User: The target is S-adenosylmethionine decarboxylase proenzyme from Cyanophyceae: MEFCGTHLLVEFSDCRNTELLDDLDQIEEVMREGLKVANFTLVQLFSHKFYPIGVTSVAIVSESHVSIHTYPETGHASIDIFHCSDGSLQLLRLMDYLKLHFEPSQFSYAEATRGRHLKVSTSTSACLLHSVA
The starting design is a 69-residue minibinder: GFDVEKVDFARAVQTPDGAHDVMESLVDAGGSEEELKKLAERFLQYAKDESQKFMVNRLYREMLRRIQQ
How does it sit?

Model: All structures and outcomes here are computed predictions, judged at the interface rather than measured. The binder's fourth helix lays Phe54, Met55 and Leu59 against target Leu92, while its arginines pair with target Asp86 and Glu111. From the second helix, Pro16, Asp17 and His20 meet the target helix spanning Leu89 to Asp96.

User: What happens with binder His20 to Tyr and Arg61 to Lys?

Model: His20 rests on target Leu89, and Arg61 forms a salt bridge with target Glu111. The variant ranks better and becomes the baseline. Tyr20 stays on Leu89, while Lys61 lies against target Leu128. The larger ring may cover the leucine better, but neither swap is tested alone.

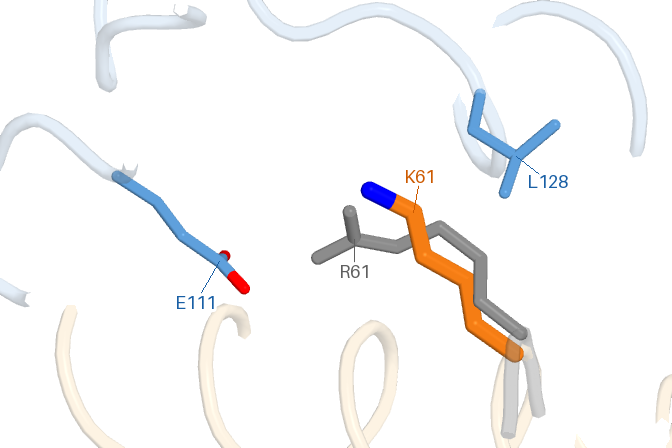
Arg61 to Lys near target Glu111 and Leu128, with the old side chain gray, the new one orange and target residues blue. These views use one predicted model apiece and draw its polar contacts as dashes; a bond that most other predictions lack is treated as absent in the text.

User: How about Ala19 to Leu, Ser51 to Phe, Asn57 to Arg and Arg58 to Gln?

Model: Ala19 has no lasting target contact. On helix four, Ser51 hydrogen-bonds to target Lys99 and touches Phe107, Asn57 grazes target Leu129, and Arg58 makes polar contacts with target Thr6, Asp86, Ser88 and Glu111. Predicted binding is improved, and all four swaps carry forward. Phe51 nestles among target Met95, Asp96, Lys99 and Phe107, plausibly burying more nonpolar surface. Arg57 leans on target Leu129, Gln58 touches target Leu92 and hydrogen-bonds to Glu111, and Leu19 finds no steady partner.

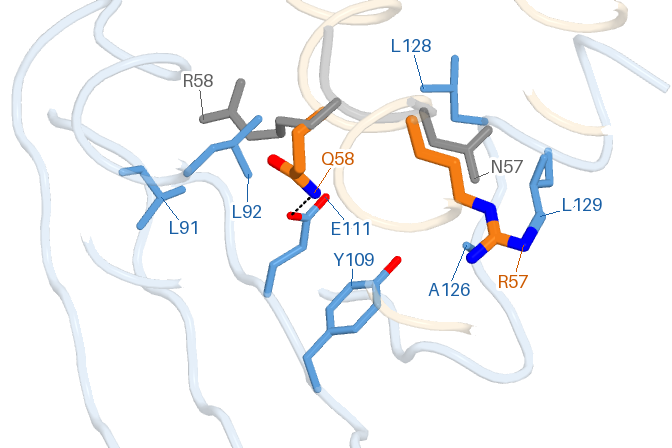
Arg58 to Gln and Asn57 to Arg, with target Leu92, Glu111 and Leu129.

User: And Arg57 to His?

Model: Arg57 lies against target Leu129. Predicted binding is essentially unchanged, so the baseline stays. His57 meets neighboring Leu128 instead, perhaps trading one leucine contact for a comparable one.

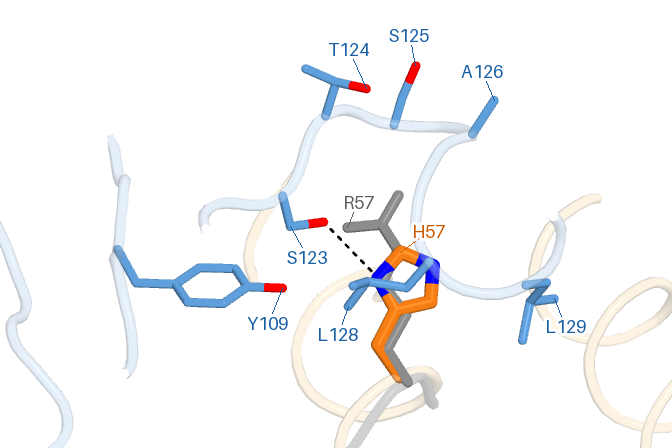
Arg57 to His, with target Leu128 and Leu129.

User: What about Phe51 to Thr with Leu59 to Pro?

Model: Phe51 occupies the target patch between Met95 and Phe107, and Leu59 touches target Ser88 and Leu92. This variant ranks far worse and is dropped. Thr51 reaches only target Lys99, and although Pro59 still meets Leu92, binder Phe54 loses it. Removing the ring and putting proline inside a helix, where it breaks backbone hydrogen bonding, could both contribute.

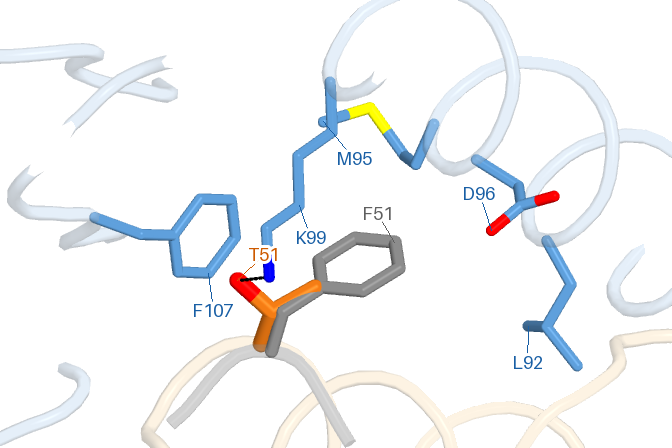
Phe51 to Thr, with target Met95, Lys99 and Phe107.

User: What does Pro16 to Met do?

Model: Pro16, in helix two, sits against target Leu92, Arg93 and Asp96. The swap is predicted to be strongly deleterious, so proline stays. Met16 keeps Leu92 and Arg93 but exchanges Asp96 for target Leu89. A compact, rigid ring probably fits here better than a long, flexible chain.

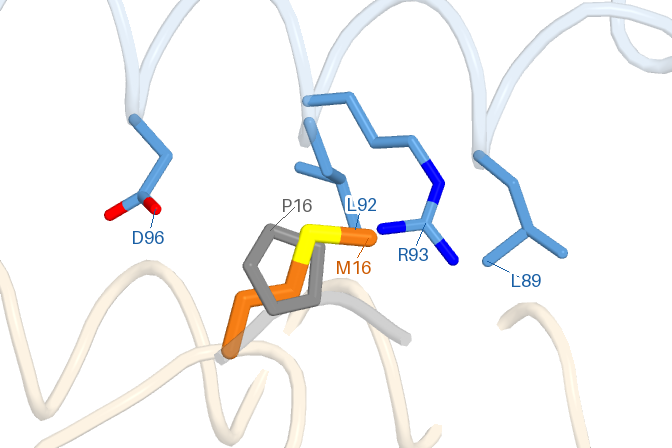
Pro16 to Met, with target Leu89, Leu92, Arg93 and Asp96.

User: And Pro16 to Met together with Glu41 to Leu, Glu62 to Lys and Arg65 to Asn?

Model: Pro16 sits as before. Glu62 touches target Asp86 and hydrogen-bonds to Ser88 through both its backbone and side chain, while Glu41 and Arg65 only brush target Val132 and Asp86, respectively. Predicted binding is greatly reduced, and the baseline holds. Lys62 moves to target Gly87 and Leu89, and Leu41 and Asn65 remain marginal. Met16 retains Asp96 here, yet its showing alone suggests it could account for the loss.

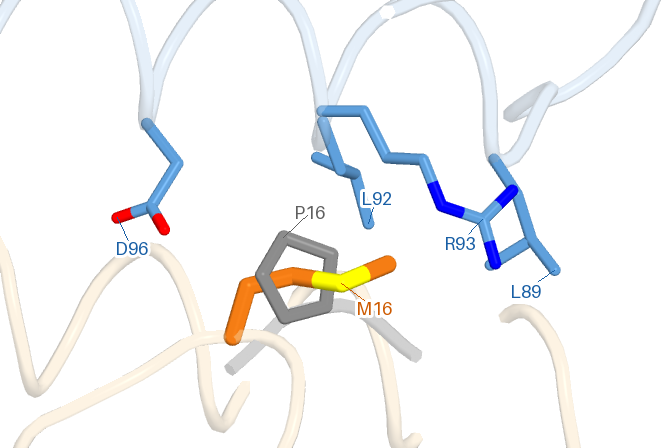
Pro16 to Met in the combined variant, with target Leu89, Leu92, Arg93 and Asp96.

User: How does Tyr20 to Phe fare?

Model: Tyr20 covers target Leu89. The swap is predicted to be neutral, and tyrosine is kept. Phe20 covers the same leucine, suggesting that the hydroxyl adds little.

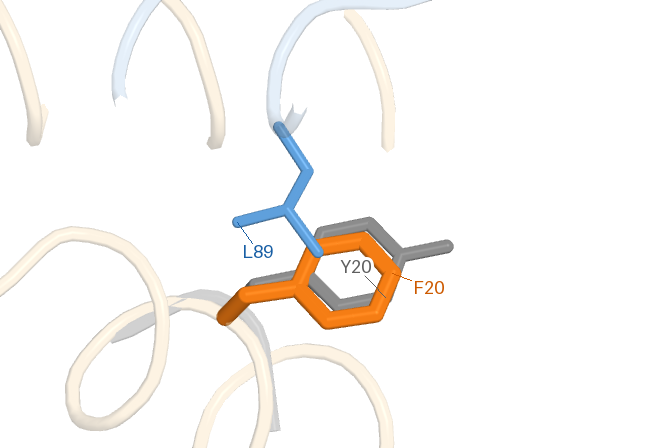
Tyr20 to Phe, with target Leu89.

User: What about Phe51 to Ser?

Model: Phe51 contacts target Met95, Asp96, Lys99 and Phe107. The variant is expected to be a much weaker binder and is set aside. Ser51 offers just a hydrogen bond to Lys99, and the binder shifts on the target. This isolates one of the earlier four swaps and suggests that the ring anchors the baseline.

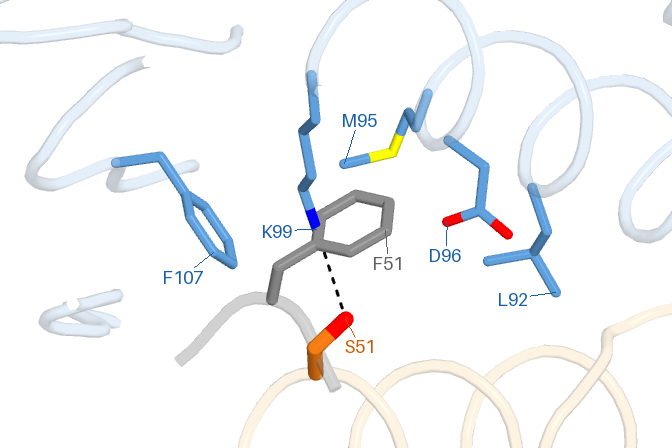
Phe51 to Ser, with target Met95, Asp96, Lys99 and Phe107.

User: And Lys37 to Thr, Phe51 to Arg, Leu59 to Met and Arg65 to Pro?

Model: Lys37, in helix three, touches target Val132, and Phe51 fills its patch. Leu59 meets target Ser88 and Leu92, and Arg65 skims target Asp86. The combination ranks far worse and is discarded. The binder cannot be placed reliably, so its new contacts are unknown. Losing Phe51 is a likely contributor, and proline may disturb the helix.

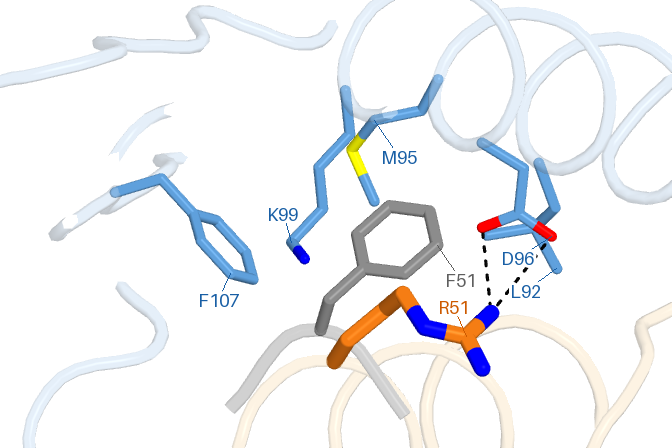
Phe51 to Arg, with target Met95, Asp96, Lys99 and Phe107.

User: What comes of Glu41 to Tyr with Asp49 to Glu?

Model: Glu41, in helix three, grazes target Val132, and the loop residue Asp49 forms a salt bridge with target Lys99. The pair is computed to be unfavorable and is not kept. Tyr41 hardly reaches target Leu129 and His130, and Glu49 preserves the bridge, so the contacts leave the decline unexplained.

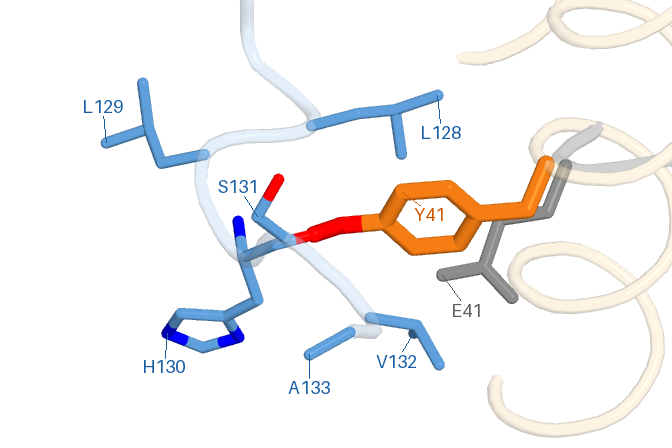
Glu41 to Tyr, with target Leu129, His130 and Val132.

User: How about Gln58 to Glu?

Model: Gln58 touches target Leu92 and hydrogen-bonds to Glu111. Predicted binding is about the same, and glutamine stays. Glu58 keeps Leu92 but sits near the like charge of Glu111, so the packing may matter more than the hydrogen bond.

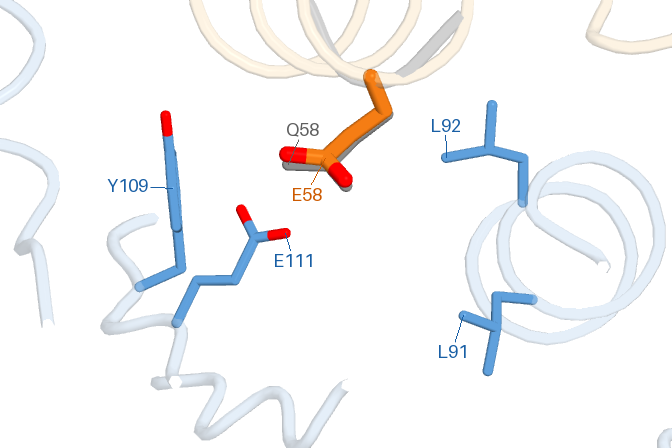
Gln58 to Glu, with target Leu92 and Glu111.

User: And Leu59 to Val?

Model: Leu59 presses on target Ser88 and Leu92. The swap is predicted to be beneficial and joins the baseline. Val59 only skims those residues. A shorter side chain might let the helix settle more comfortably, though the contacts alone don't explain the gain.

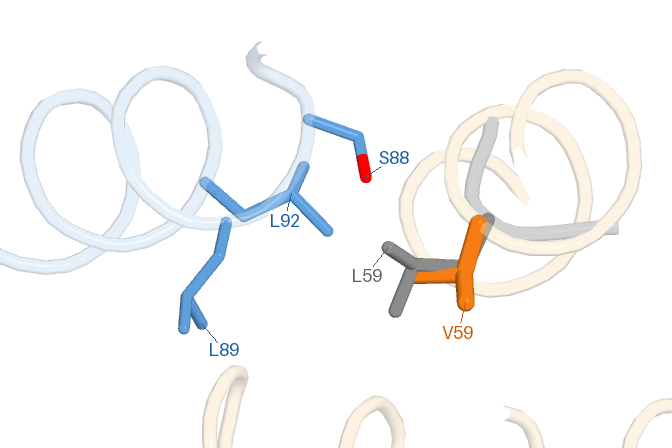
Leu59 to Val, with target Ser88, Leu89 and Leu92.

User: What about Tyr20 to Arg, Glu50 to Asp, Phe54 to His and Arg57 to Phe?

Model: Tyr20 covers target Leu89, and Glu50 brushes target Phe107. Phe54 sits among target Leu8, Leu92, Phe107 and Tyr109, while Arg57 now hydrogen-bonds to target Ser131 and the Leu128 backbone. Predicted binding is sharply reduced, so the baseline stands. No trustworthy arrangement of the complex emerges. Putting polar histidine in a hydrophobic cluster is a plausible cause, but the four effects cannot be separated.

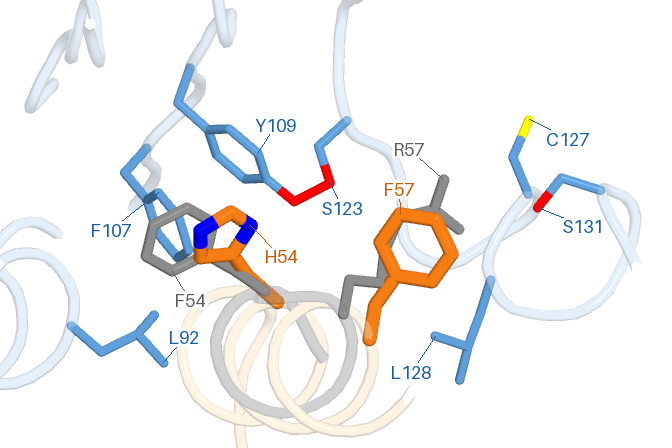
Phe54 to His and Arg57 to Phe, with target Leu92, Phe107, Tyr109, Leu128 and Ser131.

User: What does Glu62 to Asp do?

Model: Glu62, on helix four, touches target Asp86 and hydrogen-bonds to the backbone and side chain of Ser88. The variant ranks worse, so glutamate stays. Asp62 keeps the side-chain bond but loses the backbone bond and Asp86, and binder Arg65 loses its hydrogen bond to target Ser85. With charge preserved, shorter reach is the likely problem.

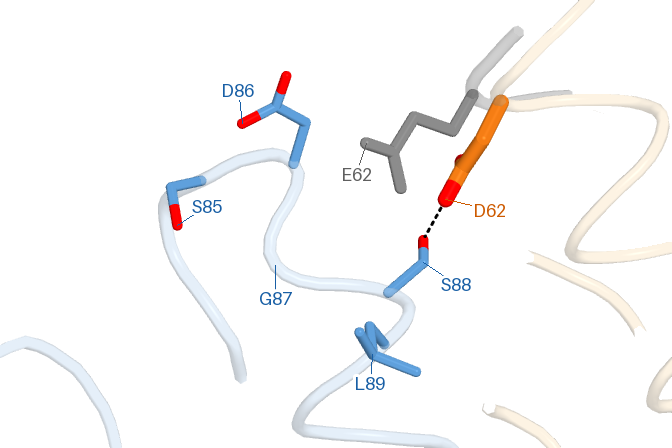
Glu62 to Asp, with target Ser85, Asp86 and Ser88.

User: And Lys61 to Met with Glu62 to Met?

Model: In this baseline, Lys61 forms a salt bridge with target Glu111 and touches Val132, while Glu62 holds target Ser88. The variant is expected to be a weaker binder and is dropped. Met61 has no stable partner, and Met62 merely rests on Ser88. Nonpolar chains probably cannot make up for the lost polar contacts, though each swap's share is unknown.

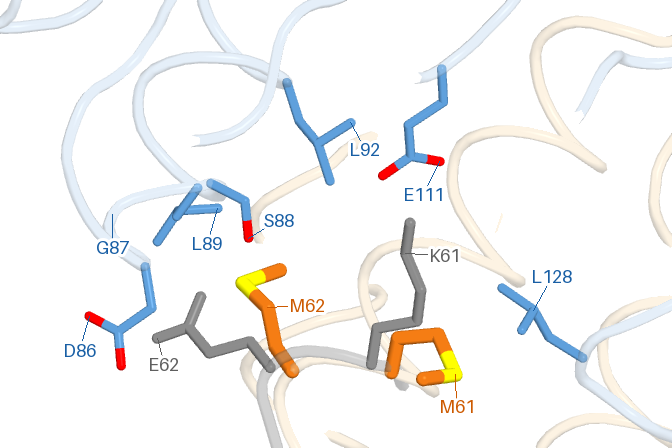
Glu62 to Met and Lys61 to Met, with target Asp86, Ser88 and Glu111.

User: How about Glu50 to Lys?

Model: Glu50, early in helix four, scarcely reaches target Phe107. Predicted binding is effectively unchanged, and the baseline stays. Lys50 is just as peripheral, which may be why reversing the charge matters little.

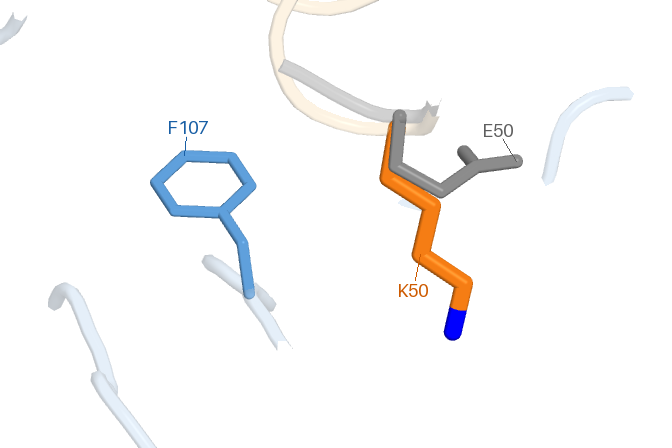
Glu50 to Lys, with target Phe107.

User: Which design is best overall?

Model: It carries Ala19 to Leu, His20 to Tyr, Ser51 to Phe, Asn57 to Arg, Arg58 to Gln, Leu59 to Val and Arg61 to Lys. It ranks far better than the start, with a confidently predicted interface.
Its sequence is: GFDVEKVDFARAVQTPDGLYDVMESLVDAGGSEEELKKLAERFLQYAKDEFQKFMVRQVYKEMLRRIQQ

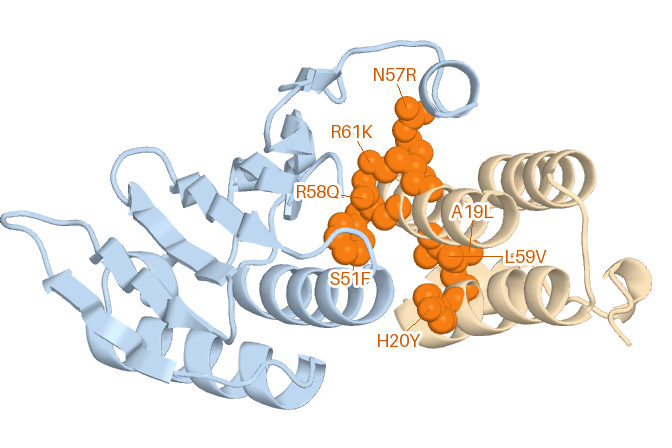
The final complex, with the target pale blue, the binder pale orange and side chains that differ from the start as orange spheres.

User: What does this target want from a binder?

Model: The predictions favor a hydrophobic center, with binder Phe51 against target Met95 and Phe107, and compact Pro16 beside target Leu92. Single swaps support both. Phe54, among target Leu8, Leu92 and Tyr109, probably matters too. Either tyrosine or phenylalanine at binder position 20 suits target Leu89, and valine is preferred to leucine at 59.

Around that center, they favor polar chains with enough reach: Glu62 for target Ser88 and, less certainly, Lys61 for target Glu111. Binder positions 50, 57 and 58 tolerate the single swaps tried. The predictions argue against a small polar residue at 51, methionine at 16 and a shorter acid at 62. From combined swaps only, they also caution against proline within helix four and against replacing the charges at 61 and 62 with nonpolar chains.